Mutating a minibinder against a DUF86 domain-containing protein

The target was a DUF86 domain-containing protein from Alphaproteobacteria: MTANRLPDYLDHMRLAASEALDFLEGSSFNTFAEDRRTQKAVFMSLIFIGEAAARILERFPDFTAAHPEIAWVEMRGMRNRLTHVYFEVDLAIIWNTVQQELPRLLRSLEPQ

The starting design was a minibinder of 66 residues: MREKLRKRFKEFAKENGISEELYEEYFEKAWKAIEELGFGDLSEELKLYFLKKKGLMYQIDEEEEQ

Computed backbone of the complex, before any changes:
Amino acid sequence: MTANRLPDYLDHMRLAASEALDFLEGSSFNTFAEDRRTQKAVFMSLIFIGEAAARILERFPDFTAAHPEIAWVEMRGMRNRLTHVYFEVDLAIIWNTVQQELPRLLRSLEPQ
Amino acid sequence: MREKLRKRFKEFAKENGISEELYEEYFEKAWKAIEELGFGDLSEELKLYFLKKKGLMYQIDEEEEQ
């Protein structure tokens, strides 16, 4: 295979970030904290983001070095936490990640 | 529910160019992940969403491995 799949990993990441924001549209932290179904949907999206970040880190290190504004390692770390011990995650950290970091990520991933 | 989702996943996989010999492998791998992550109580549509996203990632990964 000779195709460069970086755009596909980036697209996967962008869509998952957009979907996480959609899952929380109109929610408050209190509503989110009491809604296990919505929590799991958000966890799914963050896992997908982190999986893409892990692949990009592994396979395209020149790209990640050129884009330090994107928190590649942090996203991979979140995926690792959610896949191993998600029932112990701090929901305030998850909420803040979606509300504060994902819009920033989406701006960073916009086509030039 | 599992068999219905298997059929729906395979239809998706066909539409997205996943090699037919990988349909069962990708479905079983993604389904095991649903169980391991505790997502078994989610709706059919959310489970299908998960299966689709995992299937696409497996496909991207397979092509990059070459």
């Amino acid at each position: 295979m000779t195709a460069n799949r970086l755009p596909d990993y980036l697209d996967h990441m962008r869509l998952a970030a957009s979907e996480a924001l959609d899952f929380l549209e109109g929610s408050s932290f209190n509503t989110f904290a009491e809604d296990r179904r919505t929590q799991k949907a958000v966890f799914m999206s963050l896992i997908f983001i982190g999986e893409a970040a892990a692949r990009i880190l592994e396979r395209f290190p020149d790209f990640t070095a050129a884009h330090p504004e994107i928190a590649w390692v942090e996203m991979r770390g979140m995926r690792n936490r959610l896949t191993h011990v998600y029932f112990e995650v701090d929901l305030a950290i998850i909420w803040n990640t979606v509300q504060q970091e994902l819009p920033r990520l989406l701006r960073s991933l916009e086509p030039q | 529910m599992r068999e219905k989702l298997r059929k729906r996943f395979k239809e998706f996989a066909k539409e997205n160019g996943i090699s037919e010999e990988l349909y069962e492998e990708y479905f079983e791998k993604a389904w095991k992940a649903i169980e391991e992550l505790g997502f078994g109580d989610l709706s059919e549509e959310l489970k299908l969403y998960f299966l689709k996203k995992k299937g696409l990632m497996y496909q991207i990964d397979e092509e990059e491995e070459q």

The site was mostly helical, with the target's hydrophobic Met44 and Phe48 flanked by its charged Glu19, Arg37, Lys40 and Glu51. The binder met this surface with the end of helix 2, the following loop and helix 3, whose far end reached the target's Arg5, Tyr9, Arg55 and Arg59. All structures and outcomes described here were computed, and none was measured in an experiment.

The first variant changed phenylalanine 39 to tryptophan in the binder's loop, a predicted loss for binding. The larger ring still lay against the target's Lys40 and Met44 and also reached Ile47, but the binder's Leu37 and Gly38 lost their backbone hydrogen bonds to the target. The extra bulk may have displaced the neighbouring backbone. The starting sequence remained the working design, the best so far and the basis for the next variant.

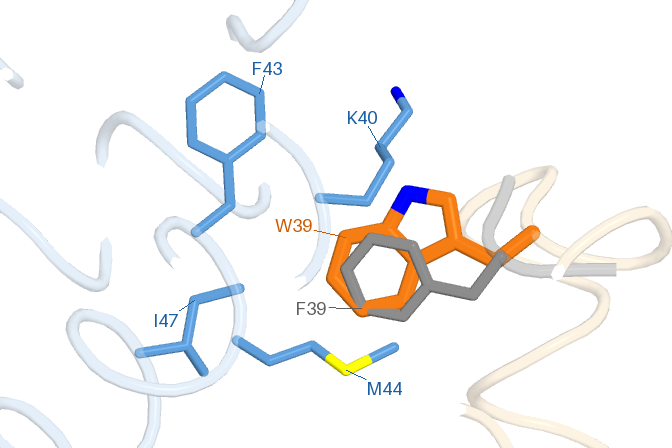
Phenylalanine 39 to tryptophan, with the old side chain gray, the new one orange, and the target's Lys40, Phe43, Met44 and Ile47 blue. Here and below, any dashes link polar atoms that lie close in one sampled model; only those that persist from model to model count as bonds in the text.

With aspartate 41 changed to asparagine and isoleucine 60 to methionine, the target was expected to be held more weakly. In the loop, neutral Asn41 gave up the salt bridge to the target's Lys40. On helix 3, Met60 gained contact with the target's His12, but neighbouring Asp61 lost its bridge to the target's Arg59. The lost charge pairs probably outweighed the added packing.

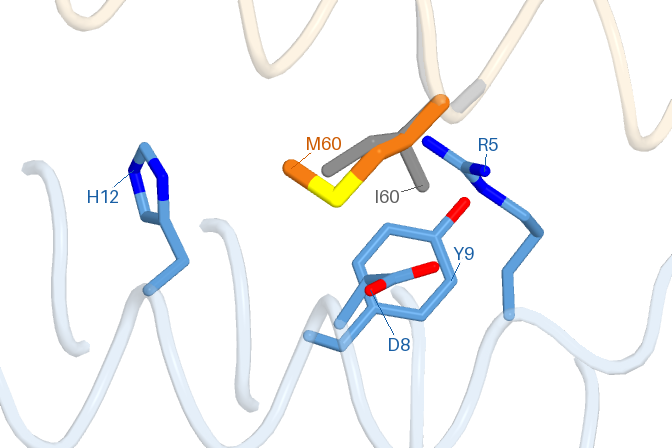
Isoleucine 60 to methionine beside the target's Arg5, Asp8, Tyr9 and His12.

Mutating tyrosine 49 to phenylalanine and lysine 54 to arginine, both on helix 3, was predicted to make binding much weaker. Arg54 kept lysine's contacts with the target's Phe48 and Glu51. Phe49, lacking a hydroxyl, lost the hydrogen bond to the target's Glu19 and traded contact with Phe48 for Phe23. That made position 49 the likelier cause, though the mutations were not separated.

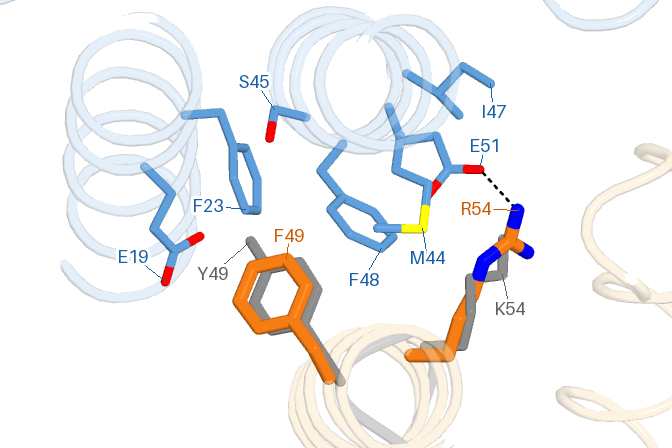
Tyrosine 49 to phenylalanine and lysine 54 to arginine near the target's Glu19, Phe48 and Glu51.

Switching leucine 37 to methionine and lysine 54 to glutamine left a weaker predicted binder. Met37, on helix 2, reached the target's Ile47 but lost the backbone hydrogen bond to Tyr86. Gln54 still rested on the target's Phe48 but had no charge to pair with Glu51.

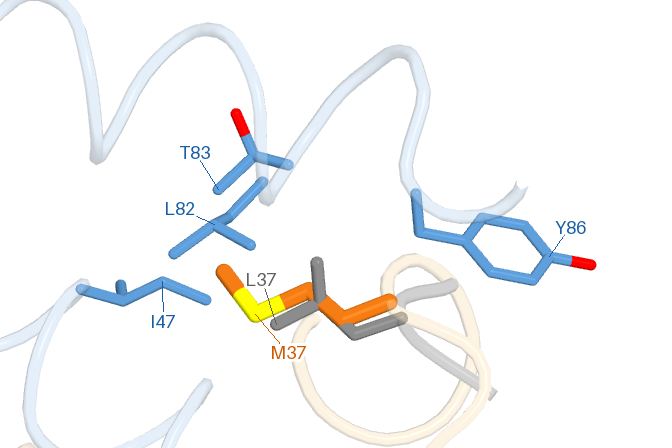
Leucine 37 to methionine among the target's Ile47, Leu82, Thr83 and Tyr86.

Aspartate 61 to phenylalanine with glutamate 64 to threonine was a computed loss for binding. Phe61 lay against the target's Tyr9 and Arg55, without aspartate's hydrogen bond to Tyr9 or salt bridges to Arg55 and Arg59. Thr64 made new hydrogen bonds, but removing negative charge from this end of helix 3 probably suited the arginine-rich surface poorly.

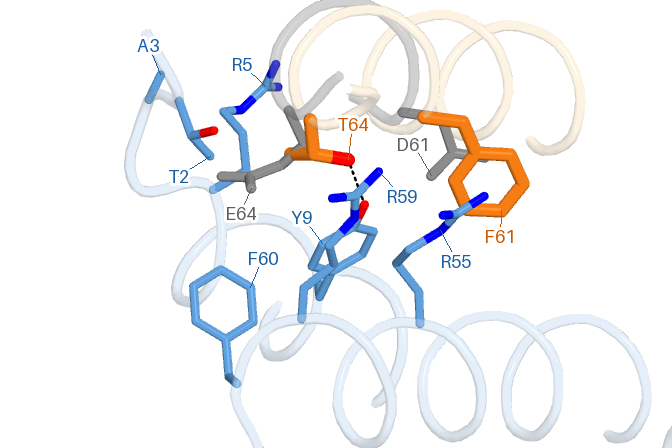
Aspartate 61 to phenylalanine and glutamate 64 to threonine with the target's Arg5, Tyr9, Arg55 and Arg59.

With glutamate 63 changed to leucine, the target was predicted to be held more tightly. This helix 3 position lost its salt bridge to the target's Arg5 but stayed packed against it. Leucine may have suited the nonpolar stem of the arginine, although the contacts alone did not explain the gain. The variant became the working design.

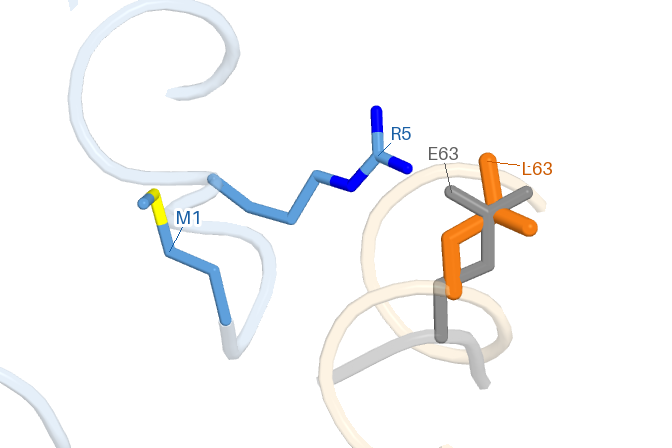
Glutamate 63 to leucine beside the target's Met1 and Arg5.

Mutating phenylalanine 50 to leucine and lysine 53 to leucine was expected to make binding far weaker. Leu50 met the target's Met44 and Phe48 as before, but with a smaller side chain. Leu53 gained the target's Leu15 and lost the salt bridge to Glu19 that lysine made in the working design. The binder's Tyr49 also lost its hydrogen bond to that glutamate, perhaps leaving the charge poorly satisfied.

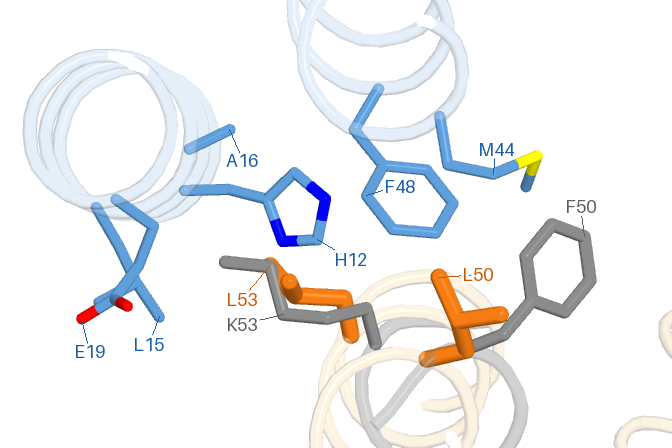
Phenylalanine 50 and lysine 53, each changed to leucine, near the target's Leu15, Glu19, Met44 and Phe48.

Switching lysine 53 to tyrosine and lysine 54 to aspartate left a much weaker predicted binder. The lysines had paired with the target's Glu19 and Glu51, so lost attraction and new repulsion were plausible causes. The variant could not be placed reliably on the target, leaving its contacts unknown.

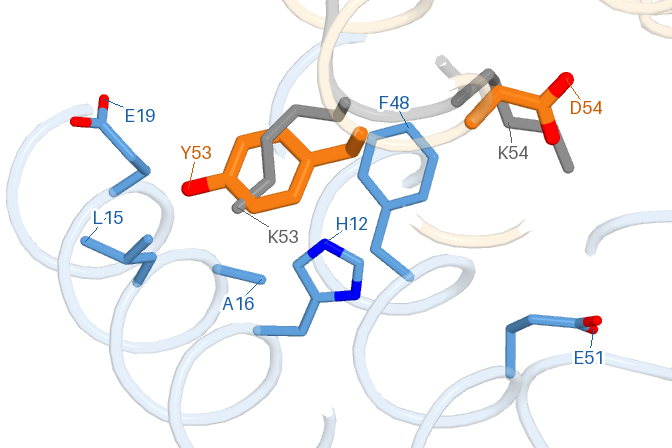
Lysine 53 to tyrosine and lysine 54 to aspartate with the target's Glu19, Phe48 and Glu51.

Tyrosine 49 to asparagine with glutamate 65 to aspartate was a predicted gain for binding. Asn49 shed the ring's packing and its hydrogen bond to the target's Ser45, yet still bonded to Glu19. Asp65, near the end of helix 3, kept a salt bridge to the target's Arg59, and the binder's Lys53 gained contact with the target's Leu15. These contacts gave no clear reason for the gain, and neither mutation could be credited alone. Both entered the working design.

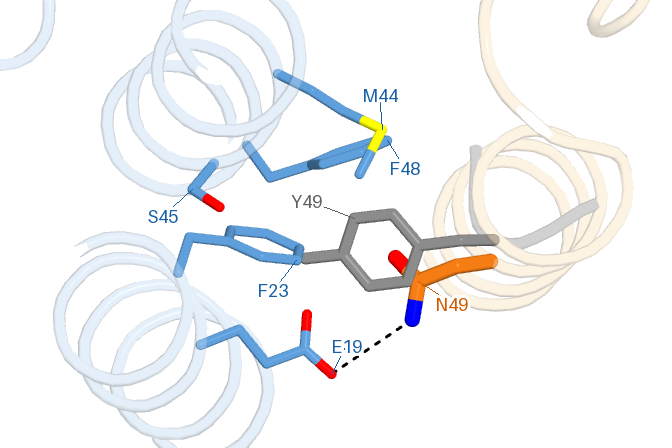
Tyrosine 49 to asparagine among the target's Glu19, Phe23, Met44, Ser45 and Phe48.

With phenylalanine 39 changed to glutamine and aspartate 61 to tyrosine, the target was expected to be held far more weakly. No dependable model of the complex emerged. The pair removed both a ring that had covered the target's Met44 and Ile47 and a charge that had engaged its Arg55 and Arg59, possibly loosening both ends of the interface.

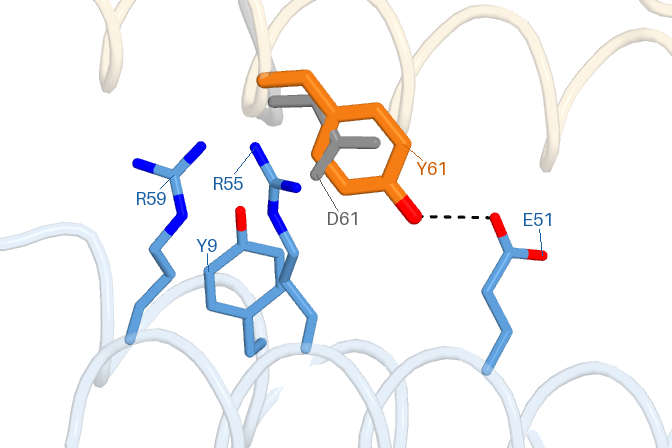
Aspartate 61 to tyrosine beside the target's Tyr9, Glu51, Arg55 and Arg59.

Mutating leucine 37 to phenylalanine and aspartate 65 to asparagine was predicted to weaken binding. Phe37 kept the packing against the target's Ile47 and Thr83 but lost the backbone hydrogen bond to Tyr86. Asn65 reduced the salt bridge with the target's Arg59 to a hydrogen bond. Either loss could have mattered.

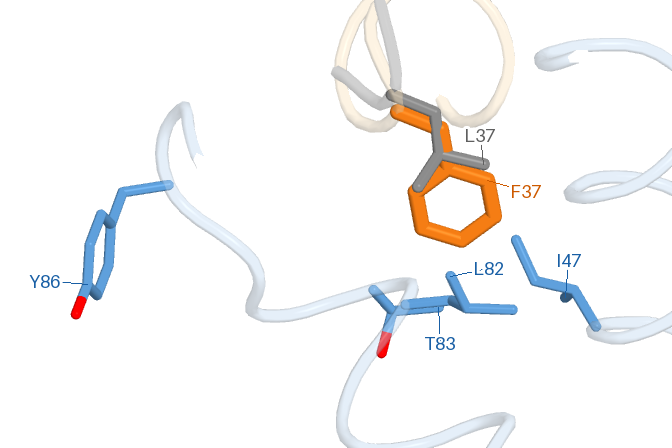
Leucine 37 to phenylalanine near the target's Ile47, Thr83 and Tyr86.

Switching phenylalanine 39 to tryptophan and methionine 57 to leucine left a far weaker modelled binder. Trp39 exchanged the target's Lys40 for Phe43, and Leu57, on helix 3, exchanged the target's Ala52 for Arg55. As with tryptophan alone, the binder's Leu37 and Gly38 lost backbone hydrogen bonds, again suggesting that the ring was too large.

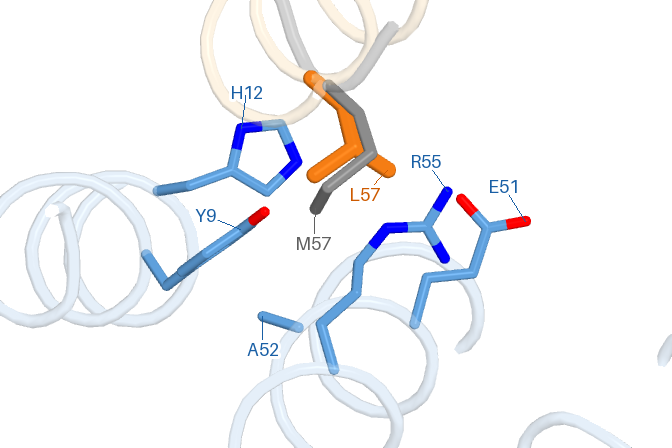
Methionine 57 to leucine among the target's Tyr9, His12, Glu51, Ala52 and Arg55.

Lysine 53 to arginine made little difference to predicted binding. Arginine preserved the salt bridge to the target's Glu19 and the packing against His12, Leu15, Ala16 and Phe48, and added a hydrogen bond to the His12 backbone. Either long, positive side chain seemed to serve, and the working design kept lysine.

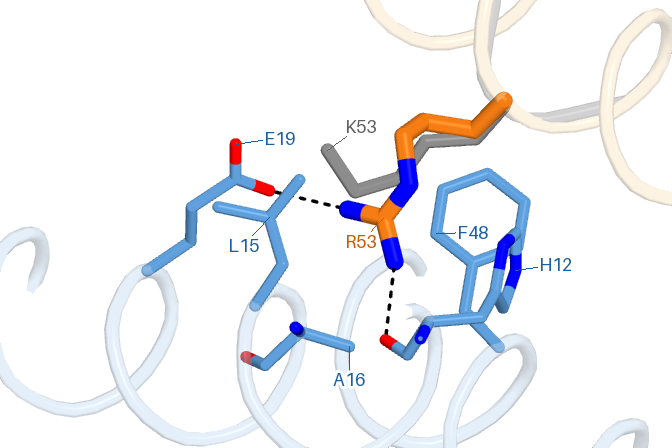
Lysine 53 to arginine with the target's His12, Leu15, Ala16, Glu19 and Phe48.

With leucine 37 changed to phenylalanine and leucine 46 to glutamine, the target was predicted to be held more weakly. Phe37 again lacked the backbone bond to the target's Tyr86. On helix 3, Gln46 replaced packing against the target's Phe23 and Ala41 with hydrogen bonds to Arg37, perhaps a poor trade for covering nonpolar surface.

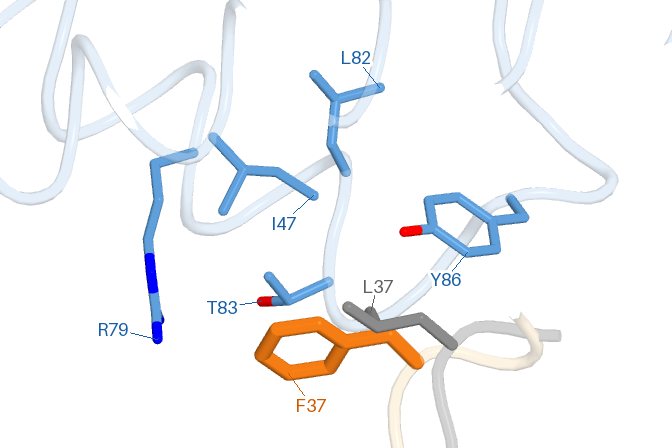
Leucine 37 to phenylalanine beside the target's Ile47, Arg79, Thr83 and Tyr86.

Mutating isoleucine 60 to glutamine and aspartate 61 to tyrosine was expected to weaken binding greatly. Gln60 stayed against the target's Asp8 and Tyr9 and also touched Arg5. Tyr61 found a hydrogen bond to the target's Glu51 but gave up the bond to Tyr9 and the salt bridges to Arg55 and Arg59, which was probably the greater cost.

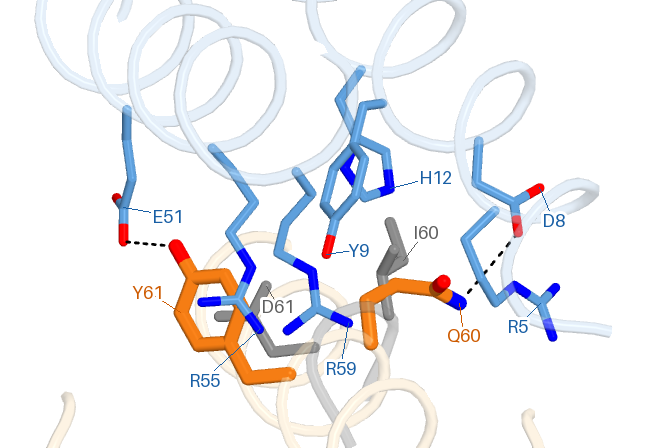
Isoleucine 60 to glutamine and aspartate 61 to tyrosine near the target's Tyr9, Glu51, Arg55 and Arg59.

Switching asparagine 49 to phenylalanine left a weaker predicted binder. The ring lay against the target's Glu19, Phe23 and Met44 but could not donate asparagine's hydrogen bond to Glu19. Made alone, this mutation was the clearest sign that the bond mattered more here than added packing.

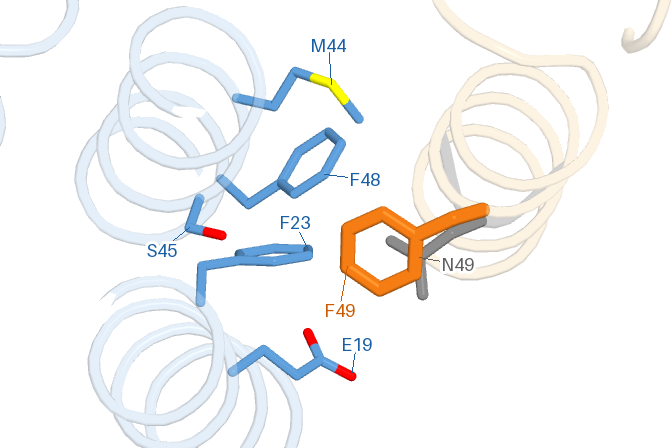
Asparagine 49 to phenylalanine with the target's Glu19, Phe23 and Met44.

Phenylalanine 50 to isoleucine with aspartate 61 to glycine was a large computed loss for binding, and the binder's placement became too uncertain to assign contacts. Possible causes included losing the ring against the target's Met44 and Phe48, losing the charge beside its arginines, and glycine's tendency to destabilize helices.

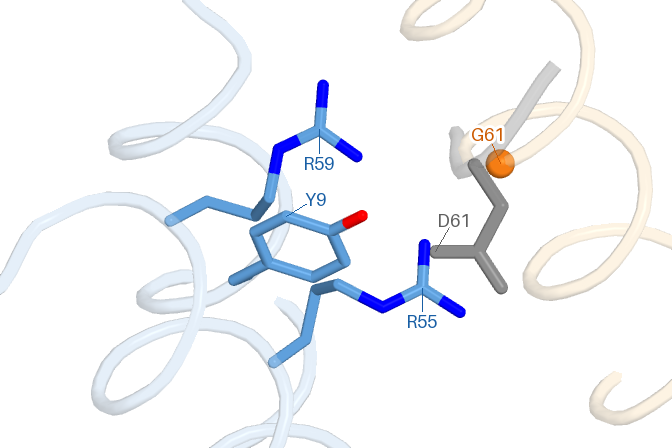
Aspartate 61 to glycine beside the target's Tyr9, Arg55 and Arg59.

With serine 43 changed to aspartate and asparagine 49 back to tyrosine, the target was expected to be held more tightly. In the loop, Ser43 had made no lasting contact, whereas Asp43 formed a salt bridge with the target's Arg37. Tyr49 hydrogen-bonded to the target's Glu19 and Ser45 and restored packing against Phe23, Met44 and Phe48. Both mutations were kept, their separate shares unknown.

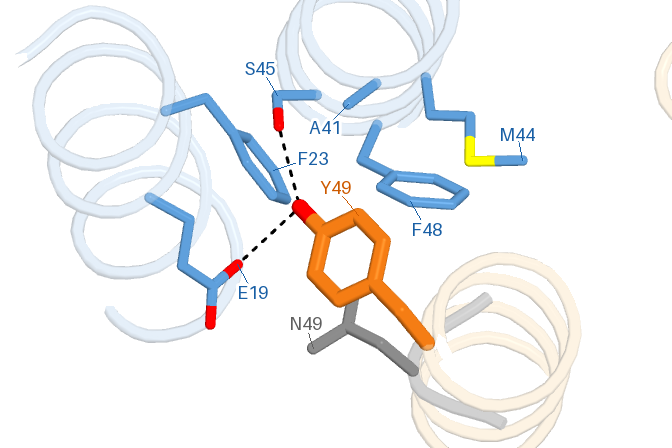
Asparagine 49 to tyrosine among the target's Glu19, Phe23, Met44, Ser45 and Phe48.

This variant was the best overall, with a confidently modelled interface and far better predicted binding than the start. Its net mutations were serine 43 to aspartate, glutamate 63 to leucine and glutamate 65 to aspartate: MREKLRKRFKEFAKENGISEELYEEYFEKAWKAIEELGFGDLDEELKLYFLKKKGLMYQIDELEDQ

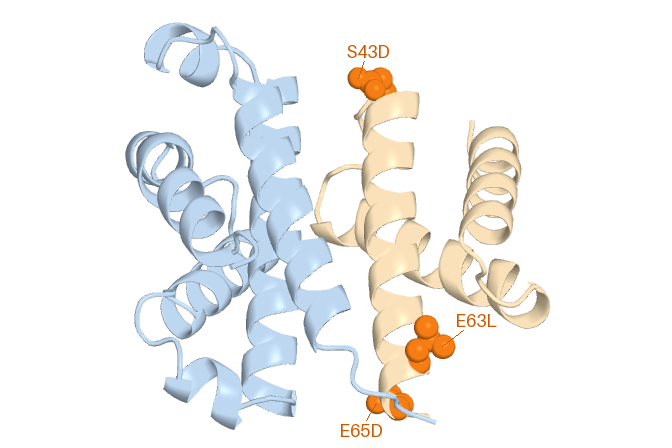
The final complex, with the target pale blue, the binder pale orange, and side chains that differ from the start as orange spheres.

Overall, the predictions favored a binder that covered the target's Met44 and Phe48 while pairing the surrounding charges. At the centre, that meant a hydrogen-bond donor at binder position 49, tyrosine or asparagine, and lysine or arginine at 53, both facing the target's Glu19. The best design also kept Lys54 opposite the target's Glu51, along with its own hydrophobic Leu37, Phe39, Leu46, Phe50, Met57 and Ile60. Toward the edges, the predictions favored leucine at 63 and designs with acidic side chains at 41, 43, 61, 64 and 65, facing the target's Lys40 and arginines. Most of these preferences were inferred from paired mutations, so they remained tentative.

The predictions disfavored tryptophan at 39, phenylalanine at 49, and every variant that replaced Asp61, removed the positive charge at 53 or 54, or broke the backbone hydrogen bond from position 37 to the target's Tyr86.